# Editing a nanobody against the S1 domain of the dhx8 helicase

The target was the S1 motif domain of the ATP-dependent RNA helicase dhx8 from Dictyostelium discoideum, and the binder was a nanobody (VHH).

Target sequence: YKIYDGKVSSINDYGCFVTLEGIAGRRDGLVHISQILSGRTKLNHPSDVVKRNQQVKVKILSVASSKISLSMK

Starting nanobody: QVQLVETGGGLVQAGGSLRLSCAASGSTSSILQMGWFRQAPGKEREFVATIEWSGGELYYADSVKGRFTISRDNGKNMVYLQMHSLKPEDTAIYYCAALAPRGYRQSDSKTYWGQGTQVTVSS

This is the structural model for those sequences.
Amino acid sequence: YKIYDGKVSSINDYGCFVTLEGIAGRRDGLVHISQILSGRTKLNHPSDVVKRNQQVKVKILSVASSKISLSMK
Amino acid sequence: QVQLVETGGGLVQAGGSLRLSCAASGSTSSILQMGWFRQAPGKEREFVATIEWSGGELYYADSVKGRFTISRDNGKNMVYLQMHSLKPEDTAIYYCAALAPRGYRQSDSKTYWGQGTQVTVSS
């Protein structure tokens, strides 16, 4: 999987949205909470490990219609 | 606005099975994710199983893999959680939750919660 640079644009109970860099149109994708890299066995909320505007590296898992699913793992 | 109603909770013996249902109503056409979280007494709420609405991708917590199955009715705004091999550790209030945009940007999304349904697994 190709690794993209991105920036966390928002955080919610399901995960975080990331704005992808180096992709035409500056698209947002969702990193599901199960796909957030954590140093602990259990992550209670995405805000425990990510914050708004944080620079992150992500992989694209899928693209469906206009929706992009991402992973940090 | 999305409204969510859970049904199917109850008391069951360890090793037993339950099926939870969740109906979504309101502004449901823009739902991005839908599924289940749970909260046991004295613990923080945790993700259990969720389904990505447009792509159908399924996500499971490691503690429930192989025992729980999330599914949906393609013709309806219904999500189901089939639970097998239940353990006392699965005792919790189970919440249906949906992620949907508040406006036209997906990054401006909010999590909508149901009232919760109690699942109690006796030893």

Every structure here was predicted, and every verdict on binding was computed from those structures rather than measured. Numbering is sequential along each chain, not by an antibody scheme.

The site combined an aromatic and aliphatic patch, target Y14, F17 and L30, with polar neighbors such as target D13, D28, H32 and K67. In the starting model, binder Q33, F37, T50, A97, L99 and T111 surrounded target Y14, a loop residue, while the backbones of binder G35 and A97 hydrogen-bonded to it. Target F17, on a strand, met CDR1 and CDR3. The framework also took part, with binder E46 forming a salt bridge to target K42.

Each mutant was built on, and compared with, the best design so far, called the baseline.

## Q33->A/Q106->Y

The Q33->A/Q106->Y mutant was predicted to bind more tightly than the starting design. In CDR1, alanine gave up most of glutamine's packing against target Y14 and L30. In CDR3, tyrosine kept the contact with target F17 and reached target K67, whose long aliphatic stem can lie against a ring. Binder E57 also gained a hydrogen bond to target S62. Either edit may have helped, and both entered the baseline.

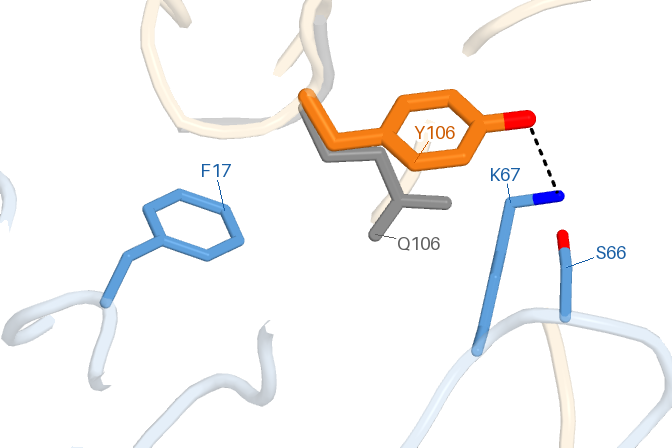
Q106->Y, with the old side chain in gray, the new one in orange, and target F17, S66 and K67 in blue. The close-ups each come from a single predicted structure, whose polar contacts are dashed; a bond that most other predictions lack is treated as absent in the text.

## S54->W/T111->R

With S54->W/T111->R, predicted binding was far weaker. S54 in CDR2 had rested against target A64 and K67, while T111 in CDR3 had hydrogen-bonded to target D13 and touched target Y14. The mutant could not be placed reliably. Although arginine can pair with aspartate, either new side chain may have been too large.

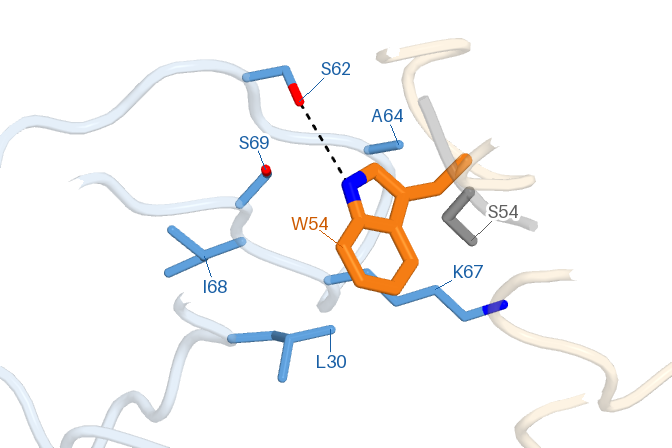
S54->W beside target S62, A64 and K67.

## T50->I/G55->S/A98->G/Y106->S

The combination T50->I/G55->S/A98->G/Y106->S underperformed badly in silico and gave no trustworthy complex. Isoleucine removed the CDR2 hydroxyl that had bonded to target H32, and serine at 106 removed the ring lying against target F17 and K67. Binder G55 and A98 had made little contact, although adding or removing glycine changes backbone freedom. These effects could not be separated.

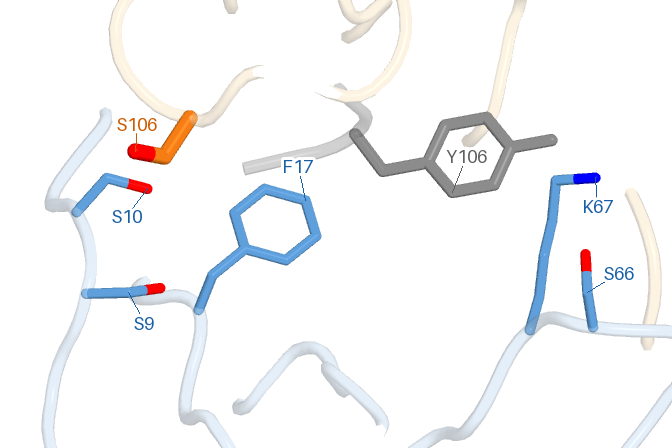
Y106->S, laid onto the earlier design's pose, near target S10, F17 and K67.

## L32->W/A97->F

Predicted binding was much weaker for L32->W/A97->F. L32 in CDR1 had contacted target F17 and K67, and A97 in CDR3 had sat directly against target Y14. Both edits added considerable bulk, but without a dependable model of the complex, neither could be singled out.

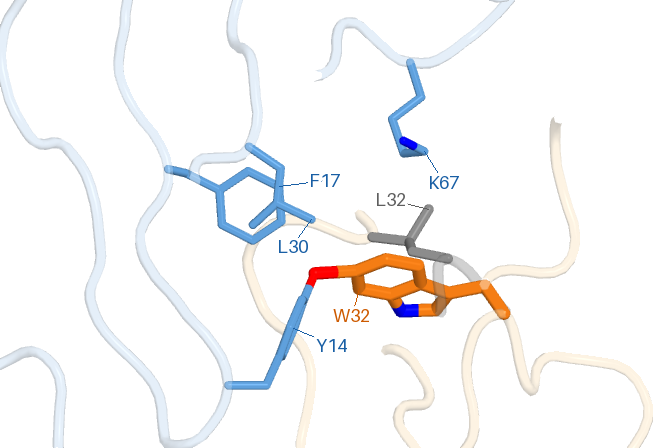
L32->W among target Y14, F17, L30 and K67.

## L99->V/S107->D

The CDR3 mutant L99->V/S107->D was predicted to bind far more weakly, and its docking was uncertain. L99 had spanned target N12, Y14, F17 and L30, a reach that valine may have lacked. S107 had touched target F17 and made a backbone hydrogen bond to target S10. Aspartate there may have been repelled by nearby target D28.

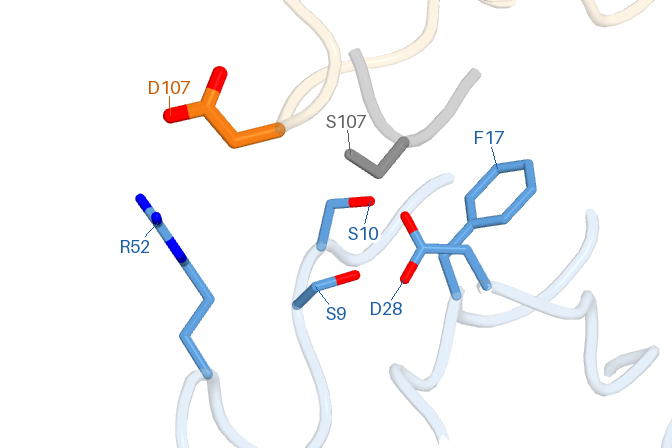
S107->D, superimposed on the earlier design's pose, with target S10, F17 and D28.

## E57->I/Y106->V

The E57->I/Y106->V mutant outperformed the baseline in silico. Isoleucine in CDR2 lost the hydrogen bond to target S62 and only grazed the surface, while valine kept target F17 but let go of target K67. Binder R105 regained a salt bridge to target D28 seen in the starting model. The edited residues' own contacts did not explain the gain, though that bridge may have contributed. Both edits were carried forward.

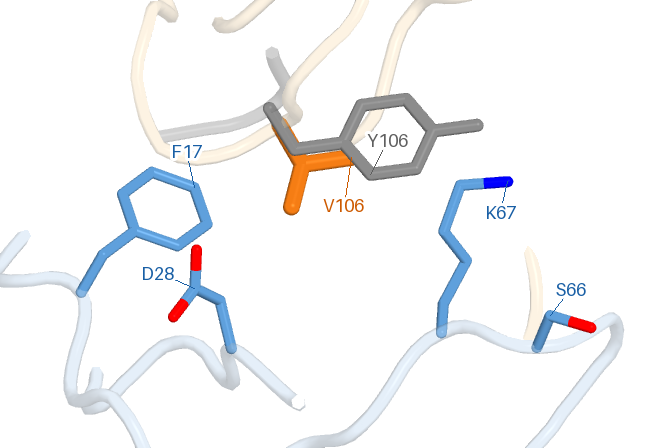
Y106->V near target F17, D28 and K67.

## M34->T/Y59->F

After M34->T/Y59->F, predicted binding was about the same. Binder position 34 in CDR1 stayed at the fringe of target Y14. In CDR2, phenylalanine kept tyrosine's contacts with target H32 and Q35 and added target L61, suggesting that the hydroxyl was dispensable. Packing increased elsewhere, but binder R105 lost its salt bridge. The baseline was unchanged.

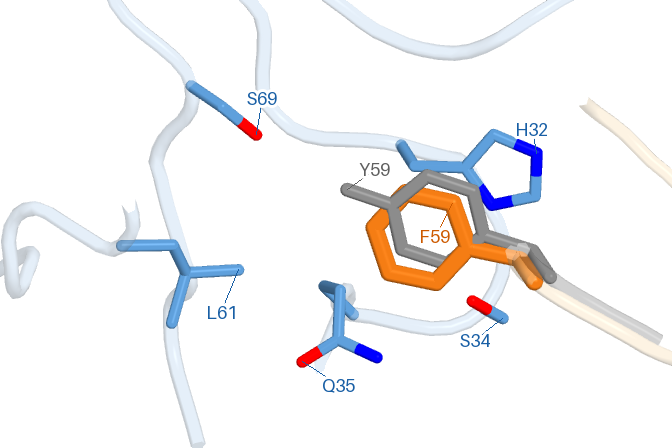
Y59->F beside target H32, Q35 and L61.

## L32->W/M34->T/E52->M/Y59->F

Predicted binding was stronger with L32->W/M34->T/E52->M/Y59->F, which became the baseline. Tryptophan kept target F17 and K67 and extended to target G29, L30 and I68. Methionine in CDR2 traded a hydrogen bond to target S69 for nonpolar contact with target L30. Next to it, binder W53 gained packing against target K67 and a hydrogen bond to the backbone of target A64.

Since M34->T/Y59->F had been neutral, the gain probably came from W32, M52 or both covering the hydrophobic patch more fully. This also made A97->F the likelier culprit in L32->W/A97->F.

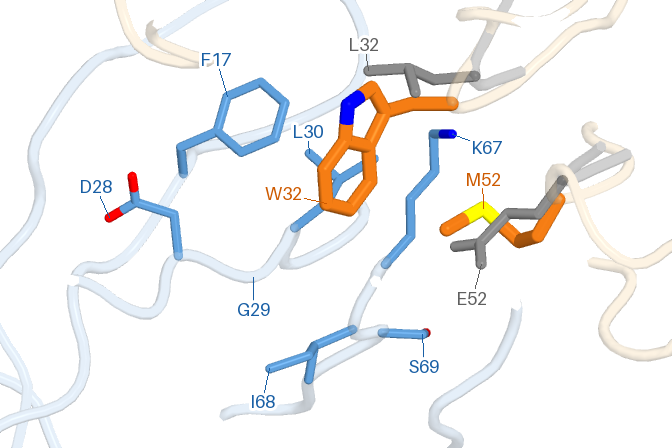
L32->W and E52->M with target F17, L30, K67, I68 and S69.

## G35->T/I57->T/L99->M/S109->P

In silico, G35->T/I57->T/L99->M/S109->P greatly underperformed. Threonine at 35 in CDR1 bonded to target H32, but glycine's backbone bond to target Y14 was gone. T57 exchanged packing against target L61 for a hydrogen bond to target S62. In CDR3, M99 kept leucine's partners, and P109 added contacts with target S10 and N12. Disturbance around target Y14 was one plausible cause.

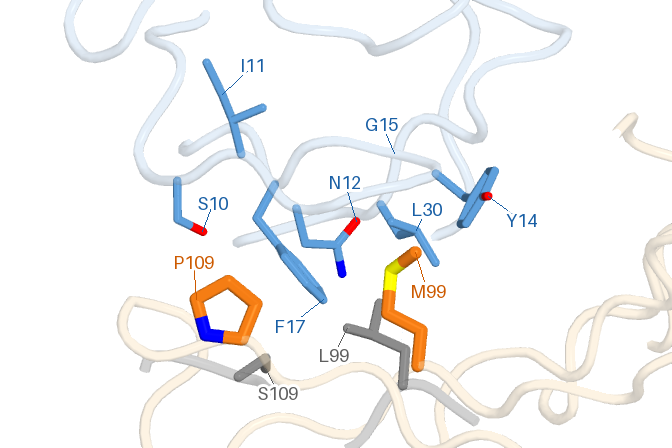
L99->M and S109->P near target N12, Y14, F17 and L30.

## T50->N/A97->M

The T50->N/A97->M mutant was predicted to bind much more weakly. Asparagine still hydrogen-bonded to target H32 but no longer packed against it, and methionine retained alanine's contacts with target Y14. Farther away, binder E46 lost its salt bridge to target K42. Larger residues beside the target tyrosine may have shifted how the nanobody sat.

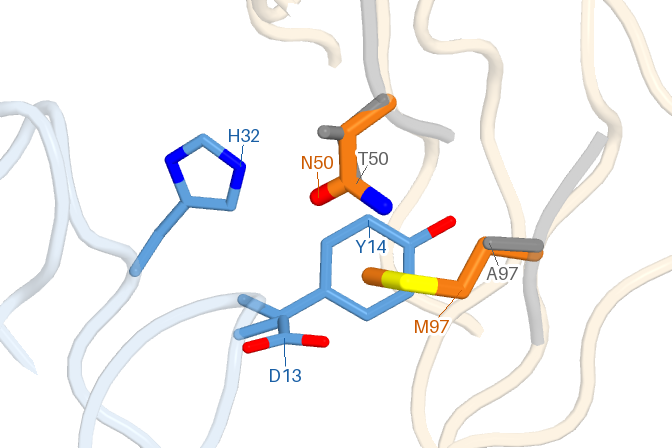
T50->N and A97->M around target D13, Y14 and H32.

## A33->L/T50->R

For A33->L/T50->R, predicted binding was far weaker, and no credible arrangement of the complex emerged. Both original residues had lain against target Y14, with T50 also bonding to target H32. Leucine and the long, charged arginine probably demanded more room than this region offered.

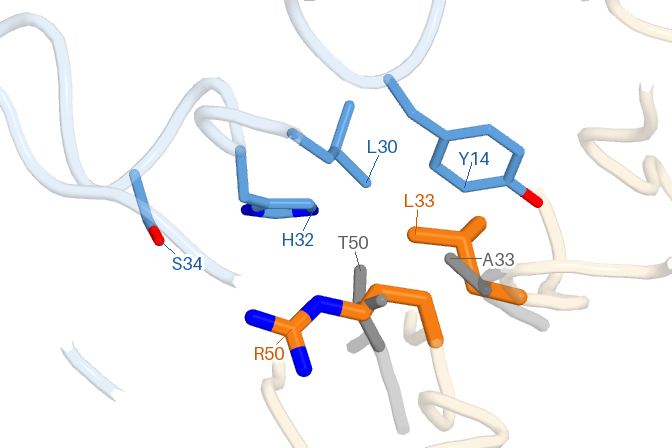
A33->L and T50->R with target Y14, L30 and H32.

## G35->S/I57->L

The pair G35->S/I57->L underperformed by a wide margin in silico. Serine kept the backbone bond to target Y14 and added packing and another hydrogen bond to it. Leucine, like isoleucine, touched target L61. However, binder E44, E46 and F47 lost packing against target N44, K42 and I33, respectively. Local gains may thus have come at the expense of the framework's fit.

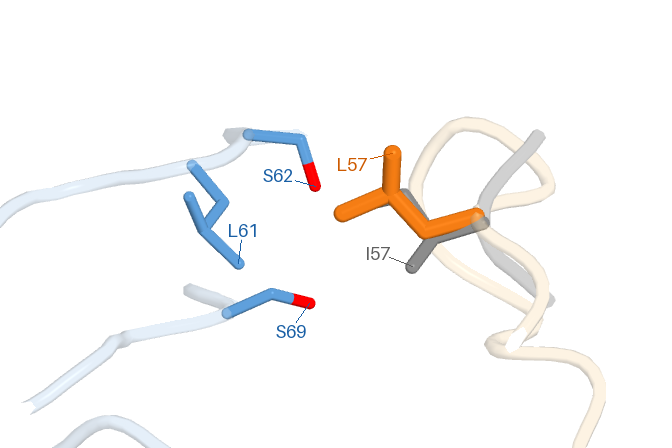
I57->L beside target L61, S62 and S69.

## T50->H/M52->F/W53->H/A97->W

The T50->H/M52->F/W53->H/A97->W mutant was predicted to bind far more weakly. F52 reached target K67, I68 and S69, but H53 lost tryptophan's hold on those same residues. H50 kept target H32 while losing target Y14. W97 still touched that tyrosine, yet the backbone bonds to it from binder positions 35 and 97 both vanished, consistent with crowding.

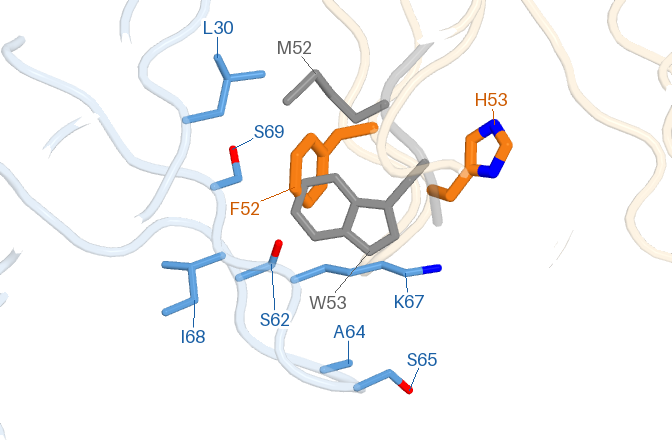
M52->F and W53->H near target L30, A64, K67, I68 and S69.

## F59->Y/V106->H

The edits F59->Y/V106->H left predicted binding essentially unchanged. Tyrosine met target H32 and Q35 as phenylalanine had, and histidine took over valine's contacts with target F17 and D28. Both binder positions appeared tolerant, and the baseline was retained.

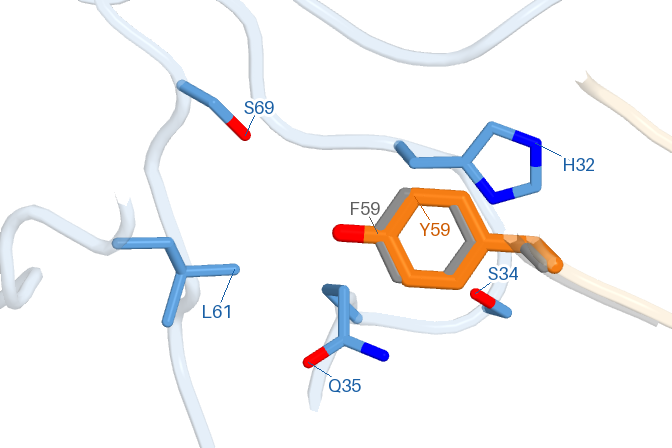
F59->Y with target H32, Q35 and L61.

## S29->G/A33->F/F59->Y/T111->I

Predicted binding became much weaker with S29->G/A33->F/F59->Y/T111->I. Glycine in CDR1 lost a marginal contact with target K67, while F33 added target L30 and Y59 added target S34. Isoleucine stayed against target D13 without threonine's hydrogen bond, and binder W53 lost its bond to target A64. Because tyrosine at 59 had been tolerated, bulk at 33 or the missing hydroxyl at 111 seemed likelier causes.

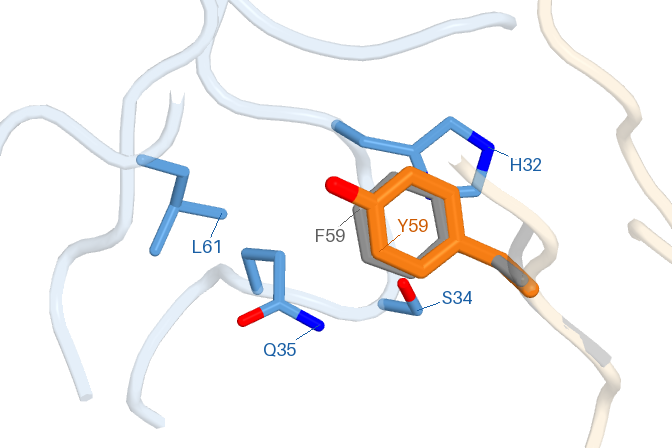
F59->Y near target H32, S34 and Q35.

## T34->S/T50->V

The T34->S/T50->V mutant underperformed severely in silico. Binder position 34 remained peripheral. Valine, nearly the same shape as threonine, preserved packing against target Y14 and H32 but could not hydrogen-bond to the histidine. Some framework packing also disappeared. This suggested a role for the T50 hydroxyl, although the edit was not tested alone.

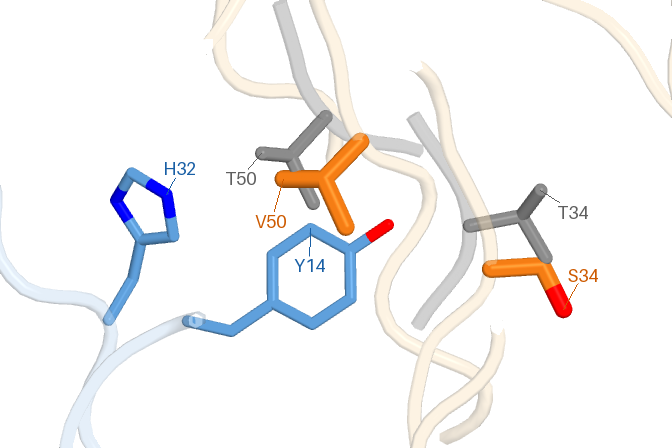
T34->S and T50->V with target Y14 and H32.

## L99->I/S109->I

With L99->I/S109->I, the nanobody was predicted to bind much more weakly. I99 touched the same target residues as leucine, and I109 kept target F17 while adding target N12. Binder T111 lost its packing against target Y14. These modest differences did not account for so large a drop.

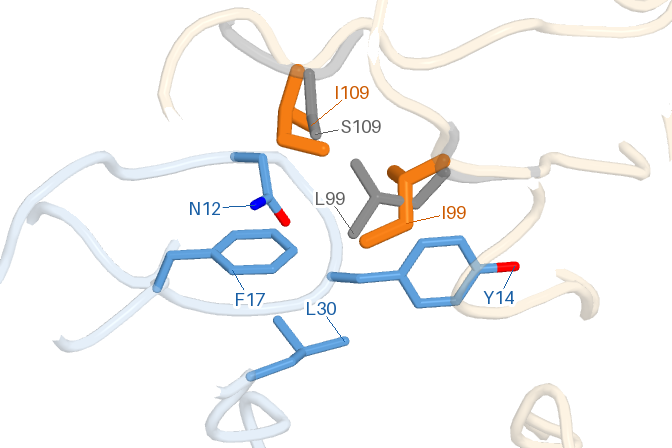
L99->I and S109->I among target N12, Y14, F17 and L30.

## W32->Y/T111->L

Predicted binding was far weaker for W32->Y/T111->L. Tyrosine hydrogen-bonded to the backbone of target I68 but lost tryptophan's packing against target G29 and I68. Leucine, like isoleucine before it, put a nonpolar group beside target D13 in place of a hydrogen bond. Either reduced coverage or an unsatisfied carboxylate could have been responsible.

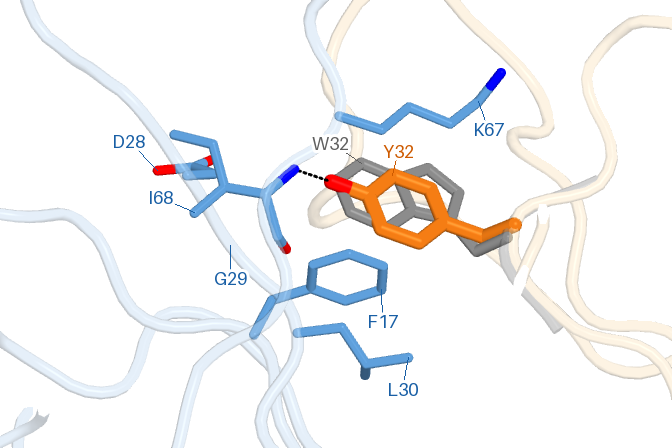
W32->Y beside target F17, G29, L30, K67 and I68.

## W32->F/S107->D

The W32->F/S107->D mutant was predicted to bind more weakly. Phenylalanine kept target F17, L30 and K67 but fell short of target G29 and I68. Where serine had only brushed target S9 and S10, aspartate engaged both and formed a salt bridge with target R26, but it also approached the like charge of target D28. The smaller ring, that repulsion or both may have outweighed the new contacts.

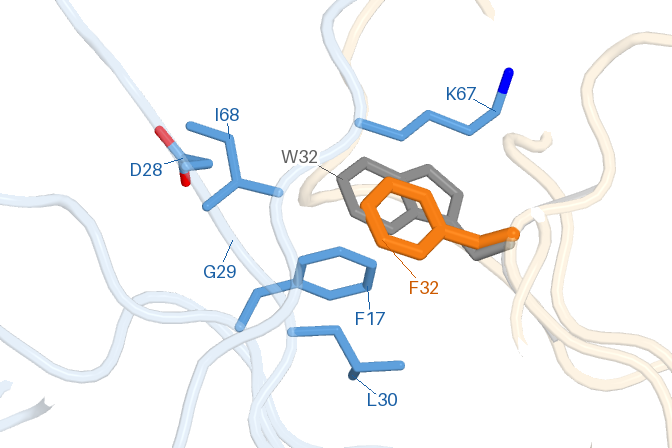
W32->F with target F17, G29, L30, K67 and I68.

## The final design and what the target favors

The best design was the baseline established by L32->W/M34->T/E52->M/Y59->F, which also carried Q33->A/E57->I/Q106->V relative to the start. It was predicted to bind far more tightly than the starting nanobody, and its interface was modelled with confidence.

Final sequence: QVQLVETGGGLVQAGGSLRLSCAASGSTSSIWATGWFRQAPGKEREFVATIMWSGGILFYADSVKGRFTISRDNGKNMVYLQMHSLKPEDTAIYYCAALAPRGYRVSDSKTYWGQGTQVTVSS

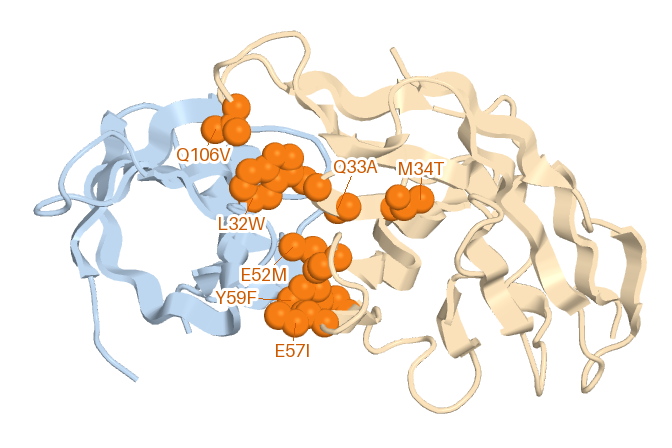
The final complex, with the target in pale blue, the binder in pale orange, and side chains that differ from the start as orange spheres.

The predictions favored small binder residues around target Y14: alanine at 33 and 97, and glycine at 35. Threonines at binder positions 50 and 111 combined packing against that tyrosine with hydrogen bonds to target H32 and D13, respectively, while binder L99 linked it to target F17 and L30. Every mutant that altered G35, T50, A97, L99 or T111 fared far worse, although each carried more than one edit.

Over target F17, L30 and the strand bearing K67 and I68, the predictions favored broad hydrophobic coverage from binder W32, M52 and W53. Binder position 59 accepted phenylalanine or tyrosine, and 106 accepted valine or histidine. The framework completed the interface, with binder F37 and F47 supplying aromatic packing and binder R45 and E46 pairing with target D13 and K42.

The modelled results argued against adding bulk around target Y14, removing the hydroxyls at binder 50 and 111, shrinking the ring at binder 32, or placing an acid at binder 107 near target D28. Extra local contacts often accompanied weaker predicted binding, so they were a poor guide without the rest of the interface.